# Shaping a minibinder against SsrA-binding protein

This site sets aromatic and aliphatic side chains among charged residues and exposed backbone groups. A binder must fit that mixed surface, and any polar group it buries needs a partner to replace water.

The target is SsrA-binding protein from a Myxococcales bacterium: MSKKAKKSGASNPTVENRRARHNYAIQSDLEAGVALVGSEVKSIRAGQVSLAESYCFFVGDELFLIGARIEPWKPGGGHHNHVPDRRRKLLLHRRELDRLQKATQRDGLFIVPLKLYFKGGRVKILIGIGRSKNQRDKRADVKDRDAKRMIARVLKRGG

The starting binder has 64 residues and three helices: EDLQYEFMQEMYKQLKKYDVKDDKELVEQNKIFEIFFKMGKSAKEFREALEEFYEEVIEEEKKQ

Predicted complex (target, then binder):
Amino acid sequence: MSKKAKKSGASNPTVENRRARHNYAIQSDLEAGVALVGSEVKSIRAGQVSLAESYCFFVGDELFLIGARIEPWKPGGGHHNHVPDRRRKLLLHRRELDRLQKATQRDGLFIVPLKLYFKGGRVKILIGIGRSKNQRDKRADVKDRDAKRMIARVLKRGG
Amino acid sequence: EDLQYEFMQEMYKQLKKYDVKDDKELVEQNKIFEIFFKMGKSAKEFREALEEFYEEVIEEEKKQ
Repeated sequence: MSKKAKKSGASNPTVENRRARHNYAIQSDLEAGVALVGSEVKSIRAGQVSLAESYCFFVGDELFLIGARIEPWKPGGGHHNHVPDRRRKLLLHRRELDRLQKATQRDGLFIVPLKLYFKGGRVKILIGIGRSKNQRDKRADVKDRDAKRMIARVLKRGG
Repeated sequence: EDLQYEFMQEMYKQLKKYDVKDDKELVEQNKIFEIFFKMGKSAKEFREALEEFYEEVIEEEKKQ
């Protein structure tokens, strides 16, 4: 009997974005819904989701979760489920979207996911609005050559 | 604090200019942001990097 495993992730987990809380001074937050497909919900229920490299960005008048990785649901073979890091539409009231759009496009604030959880059987995401607090990570010092190499690698994929 | 504002403005300018449709472009632009912001690069340097990135995207589309 493996009762010693972390039970907090067993039934309806909360997935924290510790990187976002470390890197950003969050000024306010807001709960949103997320437009998901069934295989994604199953993977989230299994804790197979990462928010670490994700952010929220407007395309037109809609806000999207970009770069969140939801692993393919493994009982289905792990292939042809969903695209793991596809964009996902965030579901908010129009008034909330208008306020967020002003905050990011007019005031330059960053919108990042803070945690993902279940509420009333539905997946919800807490998004934070804030400013980056750290430009002084000397160990993360990335030289111009490394930045250009990153850009070149992206372009080799042909889009 | 102006640096984040300028970086964010540049990201939205490029989105409008190129009518970005591909999720991979949005993911990659954030990677460029994170690298340049952590390095303390100027807004001008970030703009140039994003322009170079999107110019290469356009050139690859022409090959198709």

All structures and binding effects here come from computation, with nothing measured at the bench. Each step changes the binder, starting from the running best.

## Step 1: Q29M/N30F/F36Y/K38S

In helix 2, Q29 grazes target Y55 and F57, N30 meets Y55, F36 covers A147 and I151, and K38 brushes Q135. What does replacing all four do?

The variant is a better predicted binder and becomes the running best. F30 spans target Y55, F57 and F110, while M29 has no lasting contact and Y36 and S38 make only faint ones. Aromatic packing by F30 is a plausible cause, though no change is isolated.

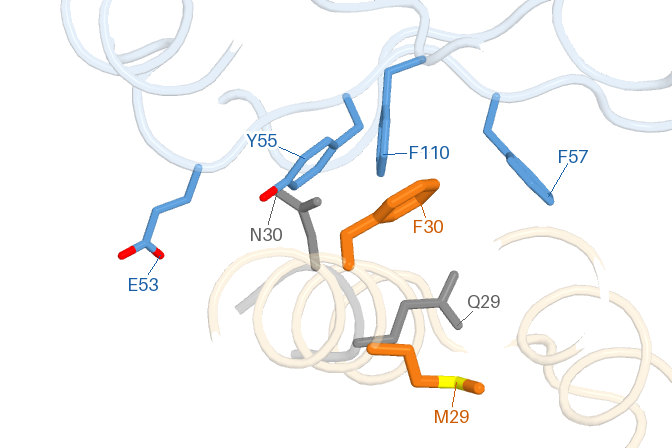
N30F and Q29M beside target Y55, F57 and F110, with old side chains gray, new ones orange and target residues blue. These views use one predicted model apiece and draw its polar contacts as dashes; the description keeps to bonds found in a majority of the models.

## Step 2: F37Q/M39Q

Further along helix 2, F37 rests on target S132 and N134, and M39 on V142. How do two glutamines fare?

Predicted binding holds level, and the running best stays. Q37 only skims target F110 and S132, while Q39 meets K143, suggesting that neither position must be hydrophobic.

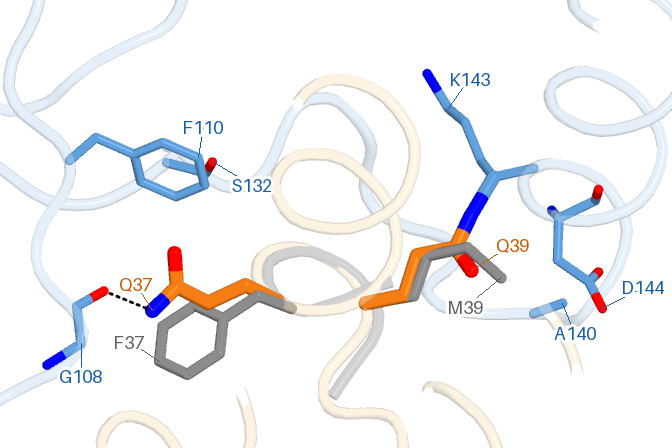
F37Q and M39Q near target F110, S132 and K143, with the old binder overlaid on the new pose.

## Step 3: Q4Y

Q4, in helix 1, hydrogen-bonds to the backbone of target G108 and S132 and lies against F110 and R131. What happens with tyrosine?

The variant is a far poorer predicted binder and is dropped. It cannot be placed reliably on the target. The bulky ring probably cannot reproduce the amide's hydrogen bonds.

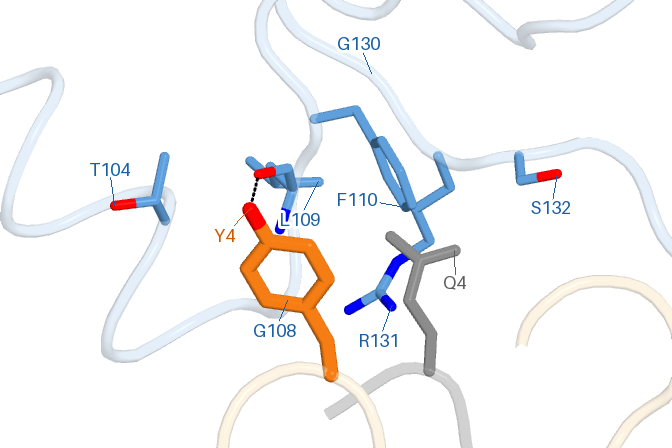
Q4Y with target G108, F110, R131 and S132.

## Step 4: F53Y

F53, in helix 3, contacts target I151 and L155. What does an added hydroxyl do?

The two designs perform alike in silico, so F53 stays. Y53 retains only the contact with target L155, which apparently suffices.

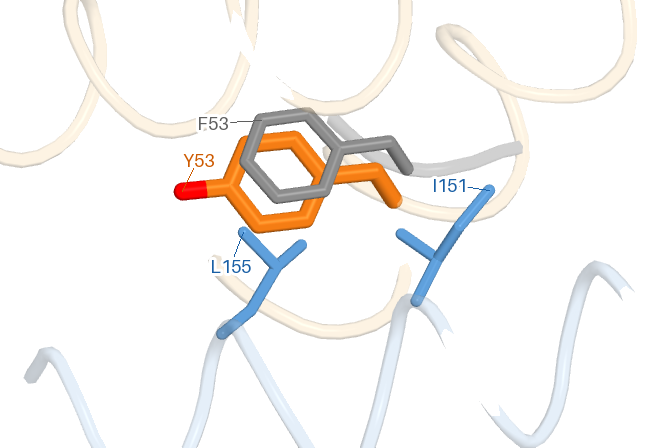
F53Y beside target I151 and L155.

## Step 5: I35L/V57I

I35 in helix 2 sits against target A147 and M150, and V57 in helix 3 grazes L155. Does reshaping these side chains matter?

Expected affinity is about the same, and neither change is kept. L35 still meets target A147, while I57 has no stable contact. Both positions seem to tolerate a similar hydrophobic residue.

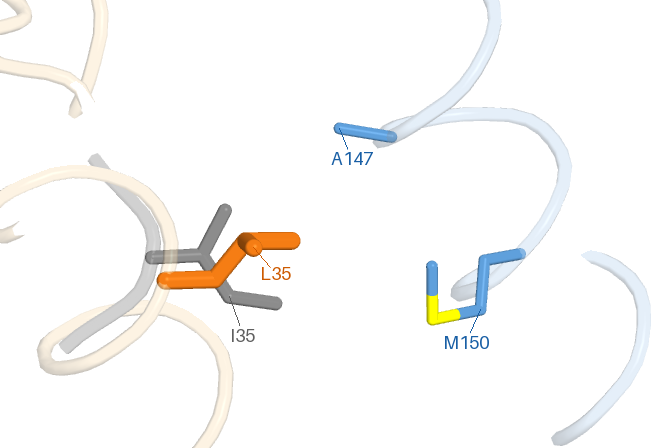
I35L beside target A147 and M150.

## Step 6: Y12G/K24L/I32L/Y36H

Y12 in helix 1 lies on target F57 and hydrogen-bonds to T104. In helix 2, K24 brushes target D85, I32 meets I151, and Y36 skims D144, A147 and K148. How does changing all four play out?

The variant underperforms in silico and is discarded. None of the new residues holds a contact, the binder shifts, and its L15 and L26 leave target F57. Trading a ring for helix-weakening glycine may contribute, but the other changes could too.

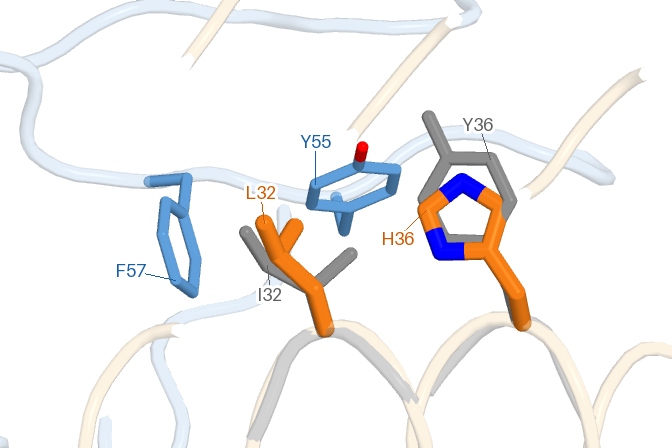
Y36H and I32L with target Y55 and F57, the old binder superimposed on the new pose.

## Step 7: L26I/V57A

L26 in helix 2 contacts target F57 and I66, while V57 lightly touches L155. What comes of moving one branch and trimming another?

The pair is expected to enhance affinity and is carried forward. I26 keeps both partners and A57 has none. Binder Y5 now meets target D107, and binder V27 meets Y55, so the helices may seat more snugly.

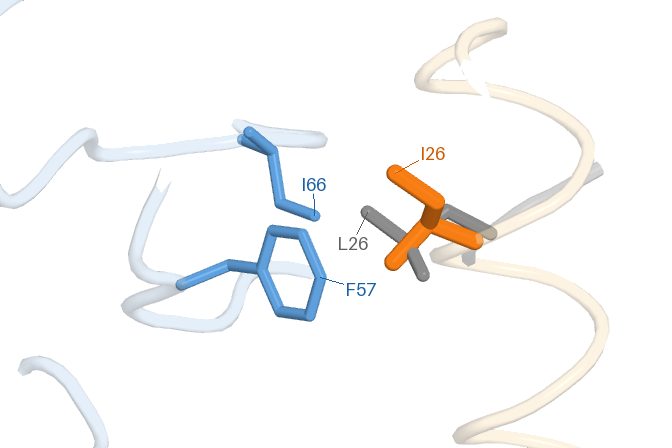
L26I beside target F57 and I66.

## Step 8: D2L/D23S/K24E/F53W

D2, near the N-terminus, forms a salt bridge with target R131. D23 in helix 2 forms another with target R87 and touches I66, while K24 grazes target D85 and F53 meets L155. What do these four changes bring?

The result underperforms badly in silico and is set aside. The pose shifts and both bridges vanish. S23 makes only faint contacts, L2 and W53 hold none, and E24 sits near the like charge of target D85. Poorer charge pairing likely contributes, as may tryptophan's bulk.

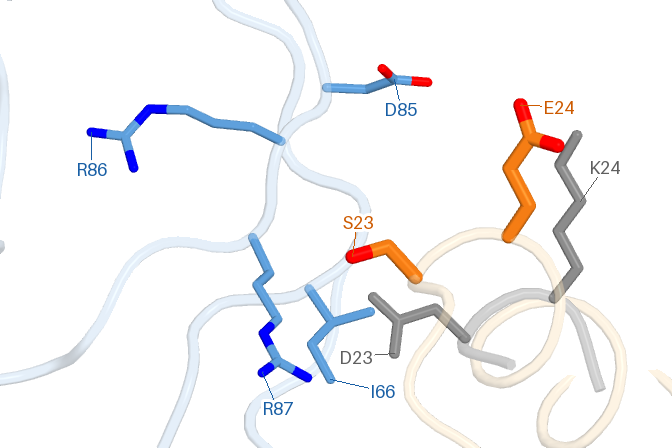
D23S and K24E near target I66, D85, R86 and R87.

## Step 9: L15V/E56L

L15 in helix 1 rests on target F57, and E56 in helix 3 has no regular partner. How do valine and leucine compare?

This design outperforms the running best in silico and replaces it. V15 keeps target F57 and L56 reaches L155. Binder M11 also meets target F57, and binder Y12 hydrogen-bonds to the F58 backbone. Added hydrophobic burial may help, though either change could be responsible.

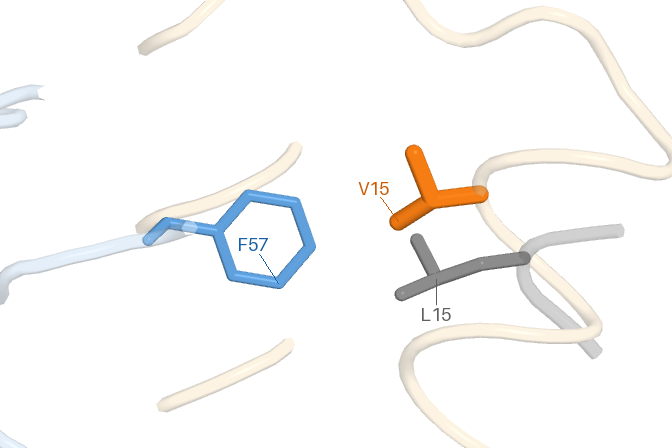
L15V beside target F57.

## Step 10: Y5E

Y5 in helix 1 lies along target R106, D107 and G108. What follows when an acid replaces the ring?

The change is expected to enhance affinity and is kept. E5 contacts target R106 and D107, and binder Q9 gains a hydrogen bond to the R106 backbone. The arginine may favor a nearby negative charge, although no salt bridge appears.

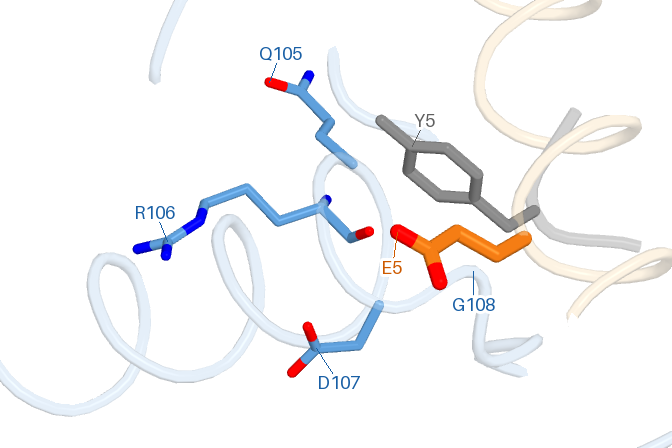
Y5E with target Q105, R106, D107 and G108.

## Step 11: M39K

M39 now lies against target K143 and D144. What is the effect of lysine?

Predicted binding is essentially unchanged, so M39 remains. K39 only brushes target D137, A140 and V142, suggesting that this position contributes little.

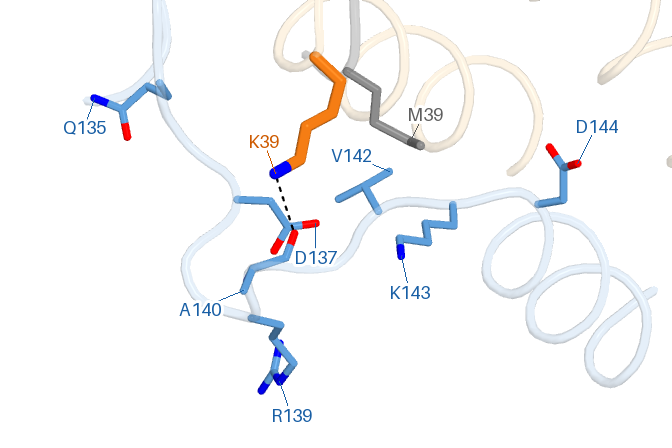
M39K near target D137, A140, V142, K143 and D144.

## Step 12: Y12Q/E34Q/E60I/Q64N

Y12 contacts target F57, F58, T104 and Q105, and E34 in helix 2 hydrogen-bonds to target Y24 and S132. E60 in helix 3 meets target L155, while terminal Q64 is free. Where does this combination land?

It is a poorer predicted binder and is not kept. Q12 hydrogen-bonds to the target T104 backbone but loses F57 and F58. Q34 preserves its hydrogen bonds and adds one to target N134, I60 grazes L155, and N64 stays free. The missing ring is the likeliest cause, again without being isolated.

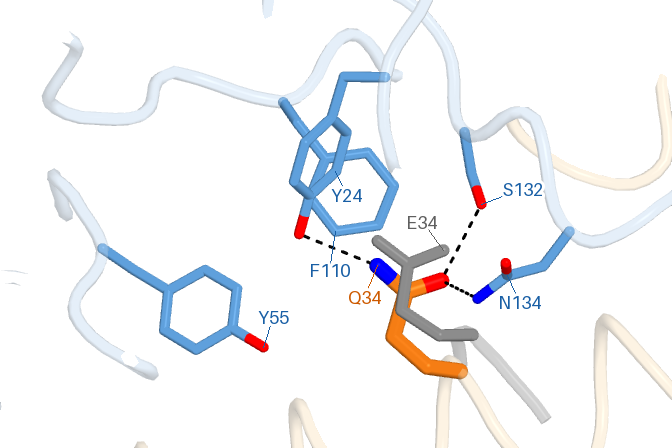
E34Q with target Y24, F110, S132 and N134.

## Step 13: E28K/E55D

E28 in helix 2 leans on target V154, and E55 in helix 3 has no lasting contact. What if one charge is reversed and the other side chain shortened?

The variant roughly ties in silico, and the running best stands. K28 keeps target V154 and D55 remains unengaged. A new salt bridge from binder K24 to target D85 brings no evident gain.

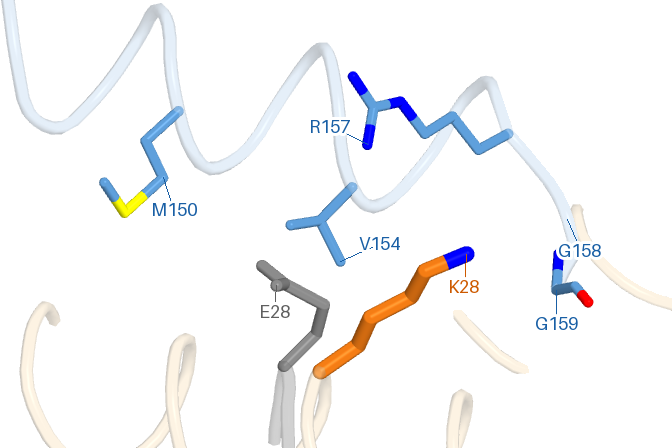
E28K near target M150, V154 and R157.

## Step 14: E48K

E48 in helix 3 has no steady partner on the target. Does its charge matter?

Expected affinity stays level, and E48 is retained. K48 is likewise unengaged, which probably explains the tolerance.

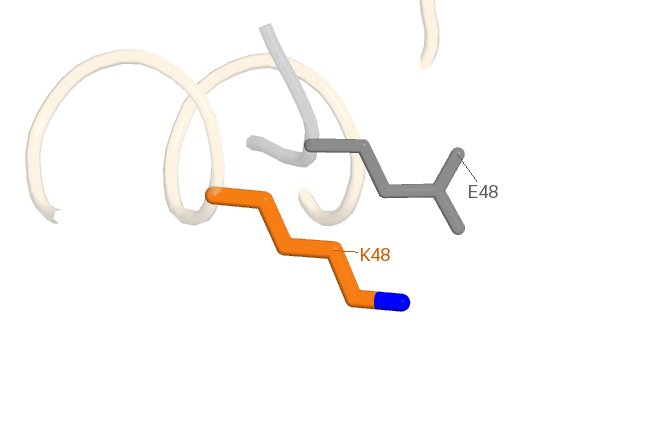
E48K, with no target residue near enough to draw.

## Step 15: Q4D/K24I

Q4 still bonds to the backbone of target G108 and S132, and K24 skims D85. How do aspartate and isoleucine do?

Together they are expected to reduce affinity sharply, and both are dropped. D4 forms a salt bridge with target R131 but loses the backbone bonds, while I24 holds no contact. As with Q4Y, losing the amide seems the main cost, though K24I may contribute.

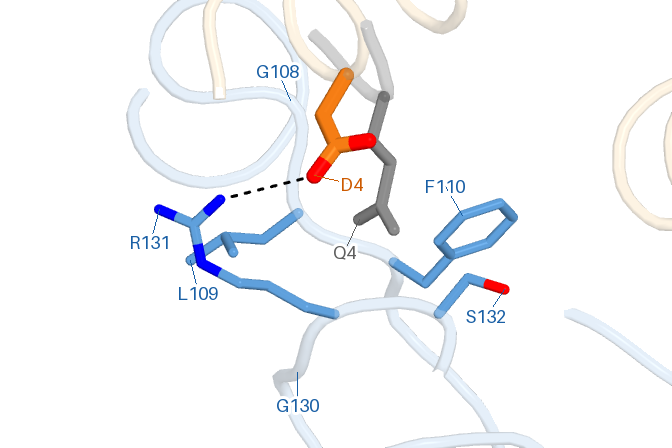
Q4D with target G108, F110, R131 and S132.

## Step 16: E28K

E28 still rests on target V154. What does the reversal do alone?

It gives a comparable predicted binder and is not adopted. K28 also meets target V154, so the contact probably relies on the side chain's carbon stem.

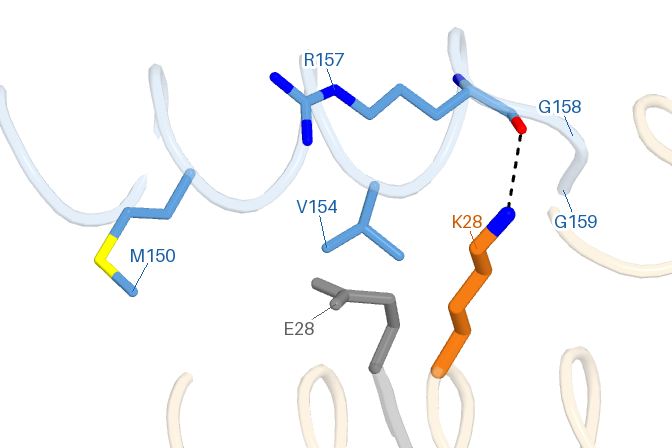
E28K beside target M150, V154 and R157.

## What the predictions favor

The overall best carries Y5E/L15V/L26I/Q29M/N30F/F36Y/K38S/E56L/V57A. It is a far better predicted binder than the start, with a confidently modelled interface.

Its sequence is: EDLQEEFMQEMYKQVKKYDVKDDKEIVEMFKIFEIYFSMGKSAKEFREALEEFYELAIEEEKKQ

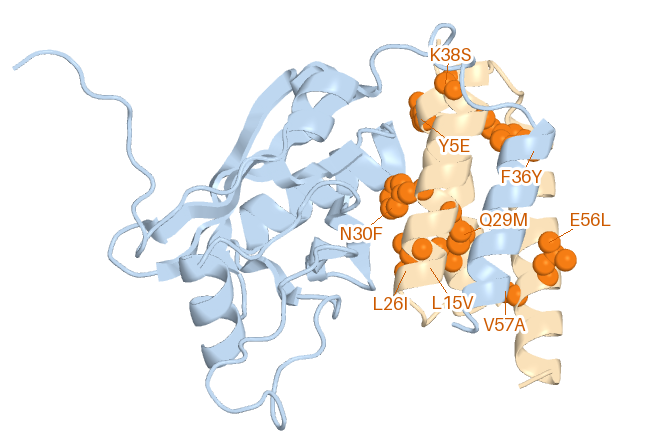
The final complex, with the target pale blue, the binder pale orange and side chains that differ from the start as orange spheres.

The predictions favor glutamine at binder position 4, bonding to the backbone of target G108 and S132, and glutamate over tyrosine at 5. The target patch of Y55, F57, I66 and F110 appears to suit aromatic rings at binder positions 12 and 30, supported by branched aliphatics at 15 and 26. Binder D23 pairs with target R87, while hydrophobic residues at 32, 35, 53 and 56 line the target helix from A147 to L155. Several of these preferences rest on grouped changes.

Binder positions 28, 39 and 48 tolerate the substitutions tried. The predictions argue against replacing Q4 and, less certainly, against removing the Y12 ring, breaking salt bridges to target arginines or placing an acid beside target D85.